The target is a DUF2384 domain-containing protein from Gammaproteobacteria.

Target sequence: METLKFDFIKVVSGGLITNNSNALEEITVATTGLKASSIFLLSKSLGWEQKLIAKTIGTTTRTLERHVKERKRLGINLSQNALEVARLSSIGISYFGDVKRWNEWLNTAHTQFDGKAPKEFLHTIRGRELIKRIINGLEYGFTA

Starting minibinder: QPISVYDIADELAEAYLKLKKRIRKANGGDDDDDDDDDDNNPELAEVKKIFNYLVQELIKLILQ

Predicted structure:
Amino acid sequence: METLKFDFIKVVSGGLITNNSNALEEITVATTGLKASSIFLLSKSLGWEQKLIAKTIGTTTRTLERHVKERKRLGINLSQNALEVARLSSIGISYFGDVKRWNEWLNTAHTQFDGKAPKEFLHTIRGRELIKRIINGLEYGFTA
Amino acid sequence: QPISVYDIADELAEAYLKLKKRIRKANGGDDDDDDDDDDNNPELAEVKKIFNYLVQELIKLILQ
């Protein structure tokens, strides 16, 4: 079993699961709910502002802060979105080499994203699928 | 019961949010938080720096 150097699944789950954990383990964690404080861990490890991570997973900074104060776990939808973003970011950073280069790519306009930056698509399921497919193409296809 | 990294993250995040709120009120601000303005307040910038440091240490423990 290989552990990726940049395992944001492990970060956002507080070590309960990793990028190599099976789907049932991930479903269990998402169903129980991630702690809202783990979103701070994720955003910090990615170098993202709180507003970006909140929008990306489908909530607001005020809602996240309320959950922290109330020690309330995230519901399954927010937890799944956070895990998906963590997995996507682990893949992206594994390809680009570090957090800085991953973020630069996310902020750079590309023809494959209709002239927009990939970060504008992070908040949708289809947008994350597109980002993953393009990174896979970069990894297995050459610059051609 | 053992205290997990998850439990420590909860305590740290709550303490950070409470402290920011108290500093903003002490400086005459309201509860309408805007992180952009926080970096221009030396006291809030210091709290944010300490929080960021502690969060990075928690991340290291998770990843070890």

All structures and outcomes here come from computational prediction, and none is measured in an assay.

The first round makes the replacement D10R in binder helix 1, where D10 forms a salt bridge with target K35, hydrogen-bonds to S37 and lies against R71. Engineered into the starting design, our initial reference, it is predicted to loosen binding greatly and is dropped. No reliable pose emerges, probably because arginine puts positive charge beside two basic side chains.

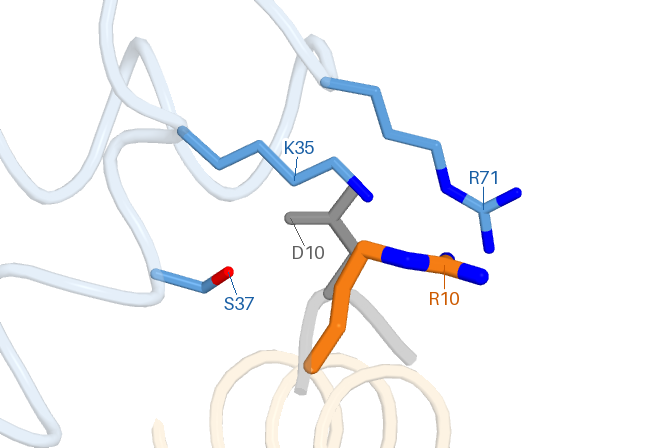
D10R near target K35, S37 and R71, with the old side chain gray, the new one orange and target residues blue. Only one of the repeated predictions is pictured each time, with dashes for its possible hydrogen bonds; the description keeps to bonds found in a majority of the models.

Next is V55M in helix 3, where the valine rests on target L41 and K44. It helps predicted binding and becomes the reference. Methionine keeps both contacts and reaches target F40, so the longer nonpolar chain likely covers this patch better. Salt bridges also appear from binder K20 and D36 to target E65 and K51, respectively.

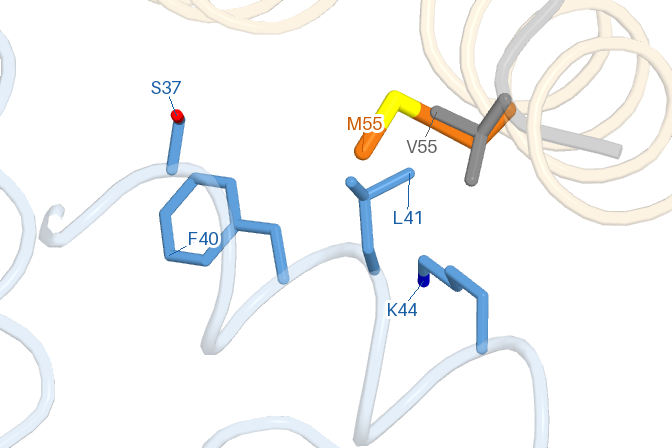
V55M beside target F40, L41 and K44.

L17H/I62V changes a helix 1 leucine touching target E65 and V68, and a helix 3 isoleucine touching K10 and V11. Once the pair is introduced, the modelled interaction weakens sharply, and the reference stays. H17 hydrogen-bonds to E65 but leaves V68, while V62 loses K10. Reduced nonpolar packing at either site could be responsible.

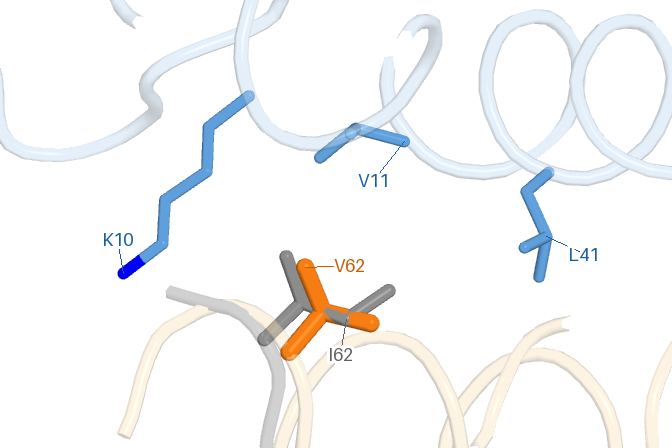
I62V beside target K10, V11 and L41.

E14D/D34T alters helix 1's E14, salt-bridged to target R71, and a loop aspartate that grazes target K51. Following these replacements, the complex shows essentially unchanged predicted binding, and neither is kept. The shorter D14 still pairs with R71, and T34 makes no lasting contact, so little seems to be lost.

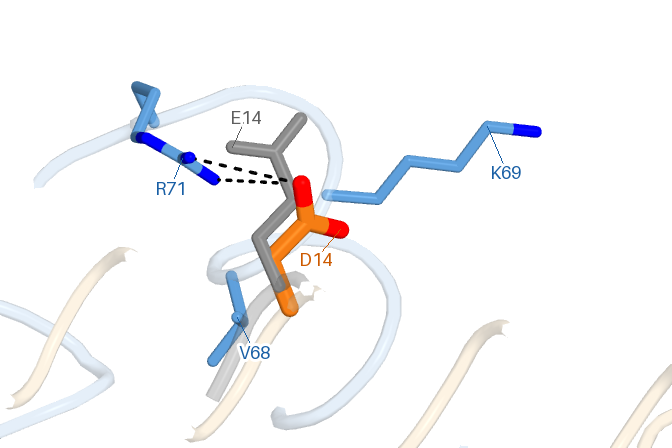
E14D near target V68, K69 and R71.

In helix 3, F51Y/N52D replaces a phenylalanine lying on target F40 and K44 and an asparagine hydrogen-bonded to K44. The mutant should bind about as well as the reference, which stands. Y51 only brushes the target, while D52 forms a salt bridge with K44. The effects may cancel, or both may be small.

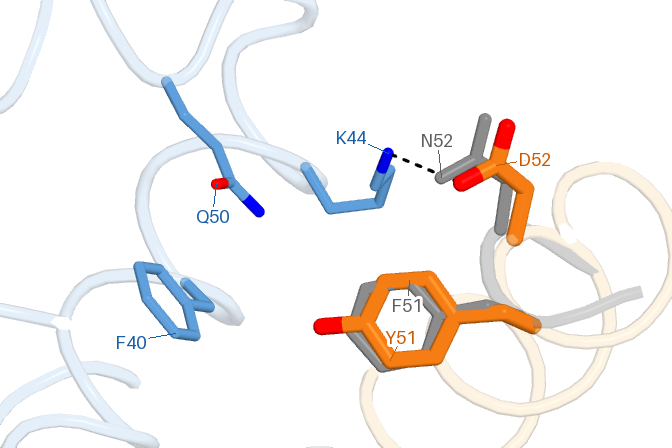
F51Y/N52D near target F40, K44 and Q50.

Y6F removes the hydroxyl from a helix 1 tyrosine that sits against target G14. The model says the interface is about as strong as before, and the tyrosine stays. Phenylalanine touches target G14, G15 and L41, suggesting that the ring is enough here.

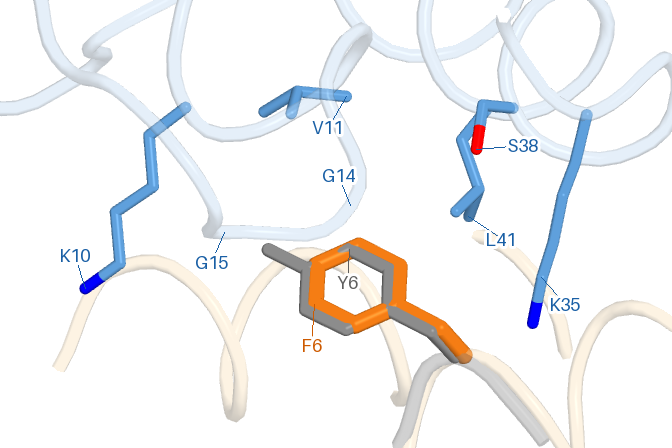
Y6F among target V11, G14, G15 and L41.

E14L/K21D changes two helix 1 residues: E14, paired with target R71, and K21, which has no stable contact. Built into the reference, the pair tightens predicted binding and is carried forward. L14 trades the salt bridge for packing on target V68 and K69, and D21 forms a salt bridge with K69. Added nonpolar contact and better charge matching are both plausible causes, and this round cannot separate them.

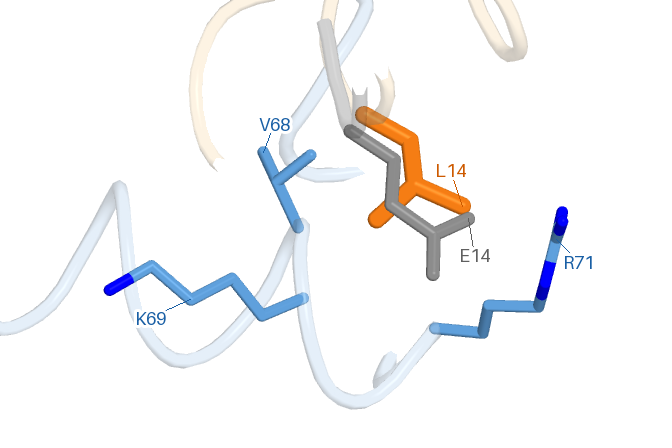
E14L beside target V68, K69 and R71.

Consider L17H/D21G, where binder L17 now touches target F40, E65, V68 and K69, and D21 pairs with K69. It hurts predicted binding and is set aside. H17 hydrogen-bonds to E65 and keeps F40 and V68, but neither new residue holds K69. The lost salt bridge, histidine's polarity or glycine's poor fit in a helix could each contribute.

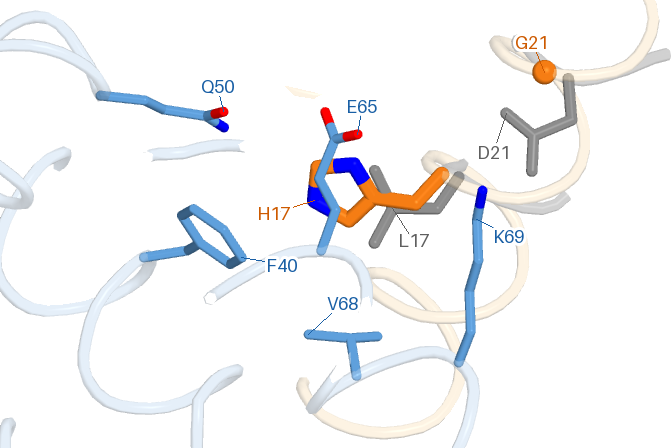
L17H/D21G near target F40, E65, V68 and K69.

Q56R/I59E falls in helix 3, where Q56 hydrogen-bonds to the backbone of target K44 and I59 packs against K44 and S45. With both introduced, the computed interaction weakens greatly, so neither is retained. R56 hardly reaches K44, and E59 hydrogen-bonds to S45 but leaves K44. Losing the backbone bond or placing a charge at a nonpolar packing position may explain the drop.

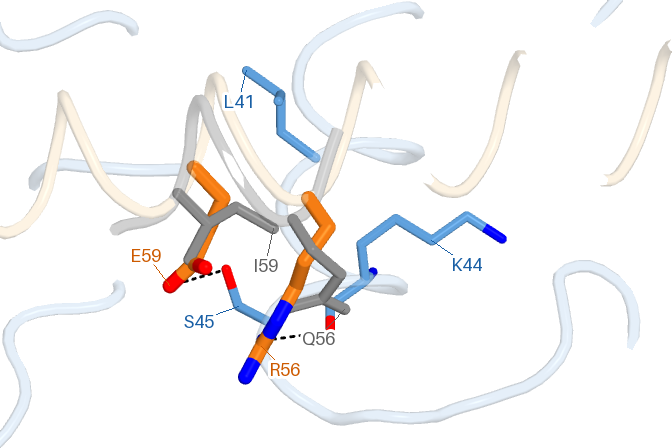
Q56R/I59E beside target L41, K44 and S45.

Y6F returns on the current reference, whose tyrosine touches target G14, G15 and L41. After the replacement, predicted binding is about the same, and Y6 is kept. Phenylalanine preserves those contacts and adds target V11, again suggesting that the hydroxyl is dispensable.

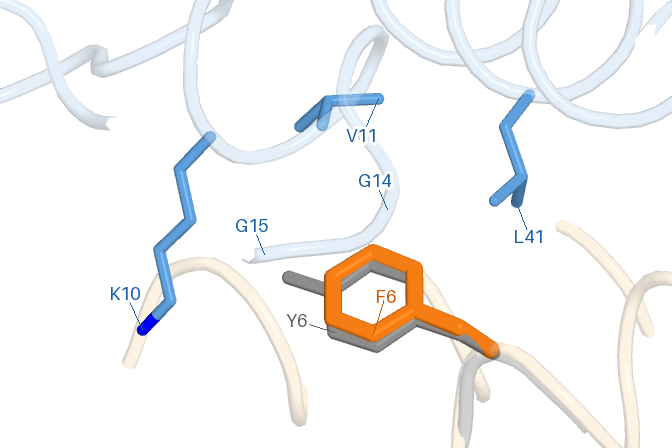
Y6F near target V11, G14, G15 and L41.

D35N neutralizes a helix 2 aspartate close to the like charge of target E65. This mutant should bind much as the reference does, and it is not adopted. N35 has no persistent contact, and binder D36 loses its salt bridge to target K51. Any relief from repulsion may be small or offset by that loss.

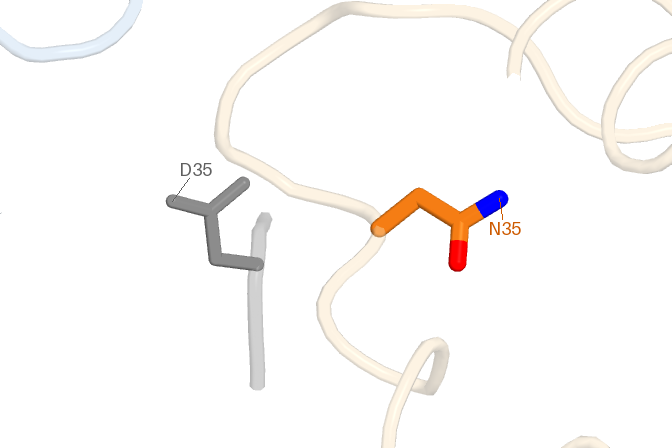
D35N with the old binder laid onto the new pose and no target residue close enough to draw.

D36A/N52D replaces the helix 2 aspartate paired with target K51 and the asparagine hydrogen-bonded to target K44. According to the model, the interface holds at about the same strength, leaving the reference in place. A36 loses contact, while D52 again pairs with K44, now with binder K48 close to that same lysine. One salt bridge may simply substitute for another.

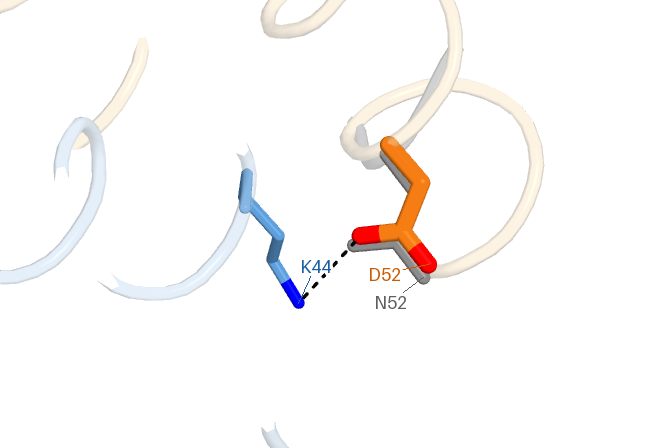
N52D beside target K44.

A9K/Q56H changes a helix 1 alanine resting on target L41 and the glutamine bonded to the backbone of K44. Added to the reference, the pair loosens predicted binding and is discarded. K9 hydrogen-bonds to target S37 and S38, while H56 touches K44 without the backbone bond. Binder L17 and M55 both lose target F40, so the bulkier lysine may displace the helices, though the lost bond could also matter.

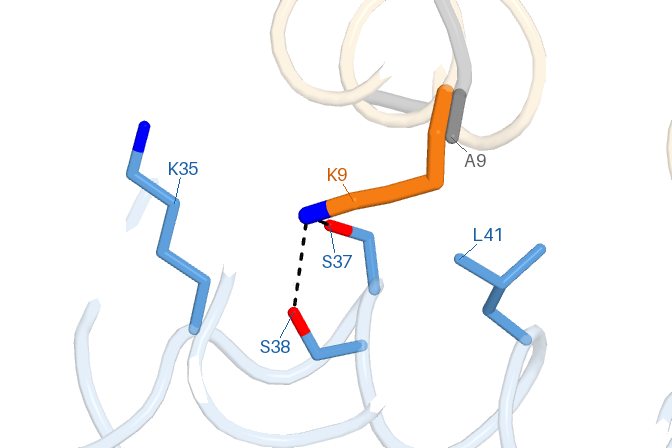
A9K beside target K35, S37, S38 and L41.

Take A13T/K20R in helix 1, where A13 only skims target S37 and V68, and K20 pairs with E65. It improves predicted binding and becomes the reference. T13 packs against target S37 and F40, and R20 keeps the E65 salt bridge despite lying near positively charged K69. Threonine plausibly fills a small gap, but arginine may contribute too.

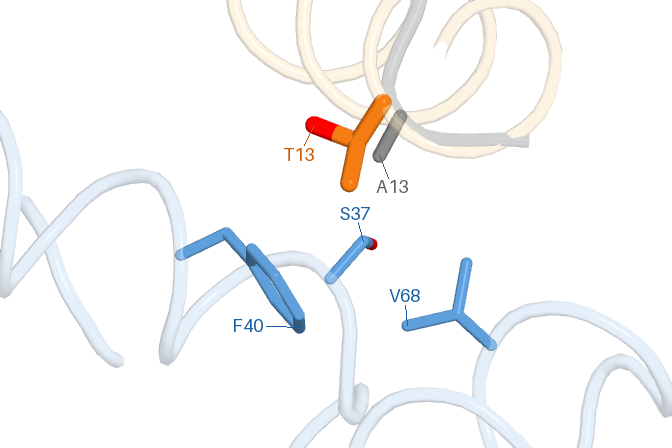
A13T beside target S37, F40 and V68.

L17K/M55K puts lysines in place of the leucine on target F40, E65 and V68 and the methionine on L41 and K44. Once they are in, the modelled interaction weakens severely, and the reference is unchanged. K17 retains only E65, while K55 keeps methionine's contacts but carries positive charge beside K44. Both sites likely prefer nonpolar chains, though their separate costs are unknown.

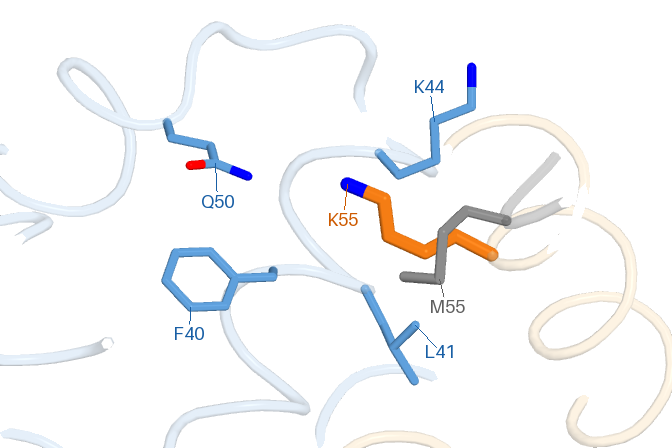
M55K near target F40, L41 and K44.

E11D/L14W changes helix 1's E11, paired with target R71, and L14, which lies on V68 and K69. Following these replacements, the complex shows about the same predicted binding, and neither is taken forward. D11 keeps the salt bridge, and W14 adds R71 packing and a hydrogen bond to the K69 backbone. Binder D10 meanwhile loses its salt bridge to target K35 and L17 loses F40, which may offset the additions.

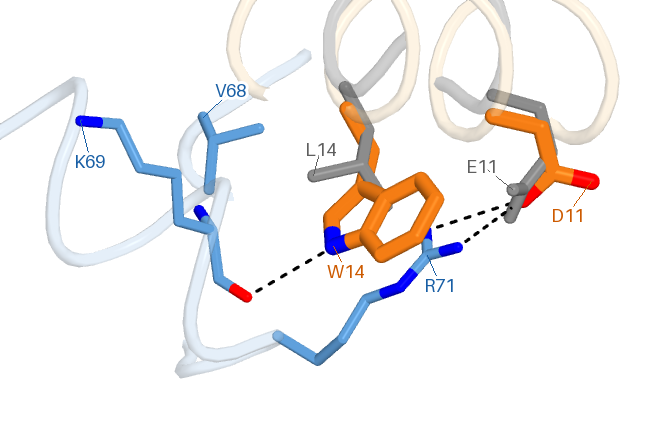
E11D/L14W beside target V68, K69 and R71.

The best design overall carries A13T/E14L/K20R/K21D/V55M. It has a confidently modelled interface and is predicted to bind far better than the starting design.

Final sequence: QPISVYDIADELTLAYLKLRDRIRKANGGDDDDDDDDDDNNPELAEVKKIFNYLMQELIKLILQ

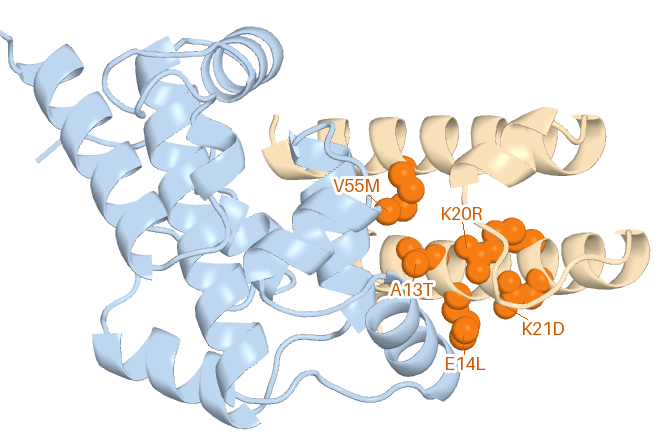
The whole final complex, with the target pale blue, the binder pale orange and side chains that differ from the start as orange spheres.

Against this target, the predictions favor nonpolar packing from binder helices 1 and 3, edged by complementary charges. Methionine at binder position 55 and isoleucines at 59 and 62 cover the target surface around L41, K44 and S45. Leucines at 14 and 17 cover F40, V68 and K69 between them, with a small alanine at 9 and threonine at 13 alongside. Position 6 accepts either tyrosine or phenylalanine.

Around this core, the favored design places acids at binder positions 10, 11 and 21, facing target K35, R71 and K69. A basic residue at 20 meets target E65, and Q56 bonds to the backbone of target K44. Replacements tried at binder positions 34 to 36, 51 and 52 make little predicted difference.

The clearest thing to avoid is reversing the charge at binder position 10. The predictions also disfavor designs with histidine or lysine at 17, charges at 9, 55 or 59, a replaced Q56, glycine at 21 or valine at 62, although each of these appears only alongside another replacement. An extra hydrogen bond does not by itself make a design better, especially when it comes with lost packing.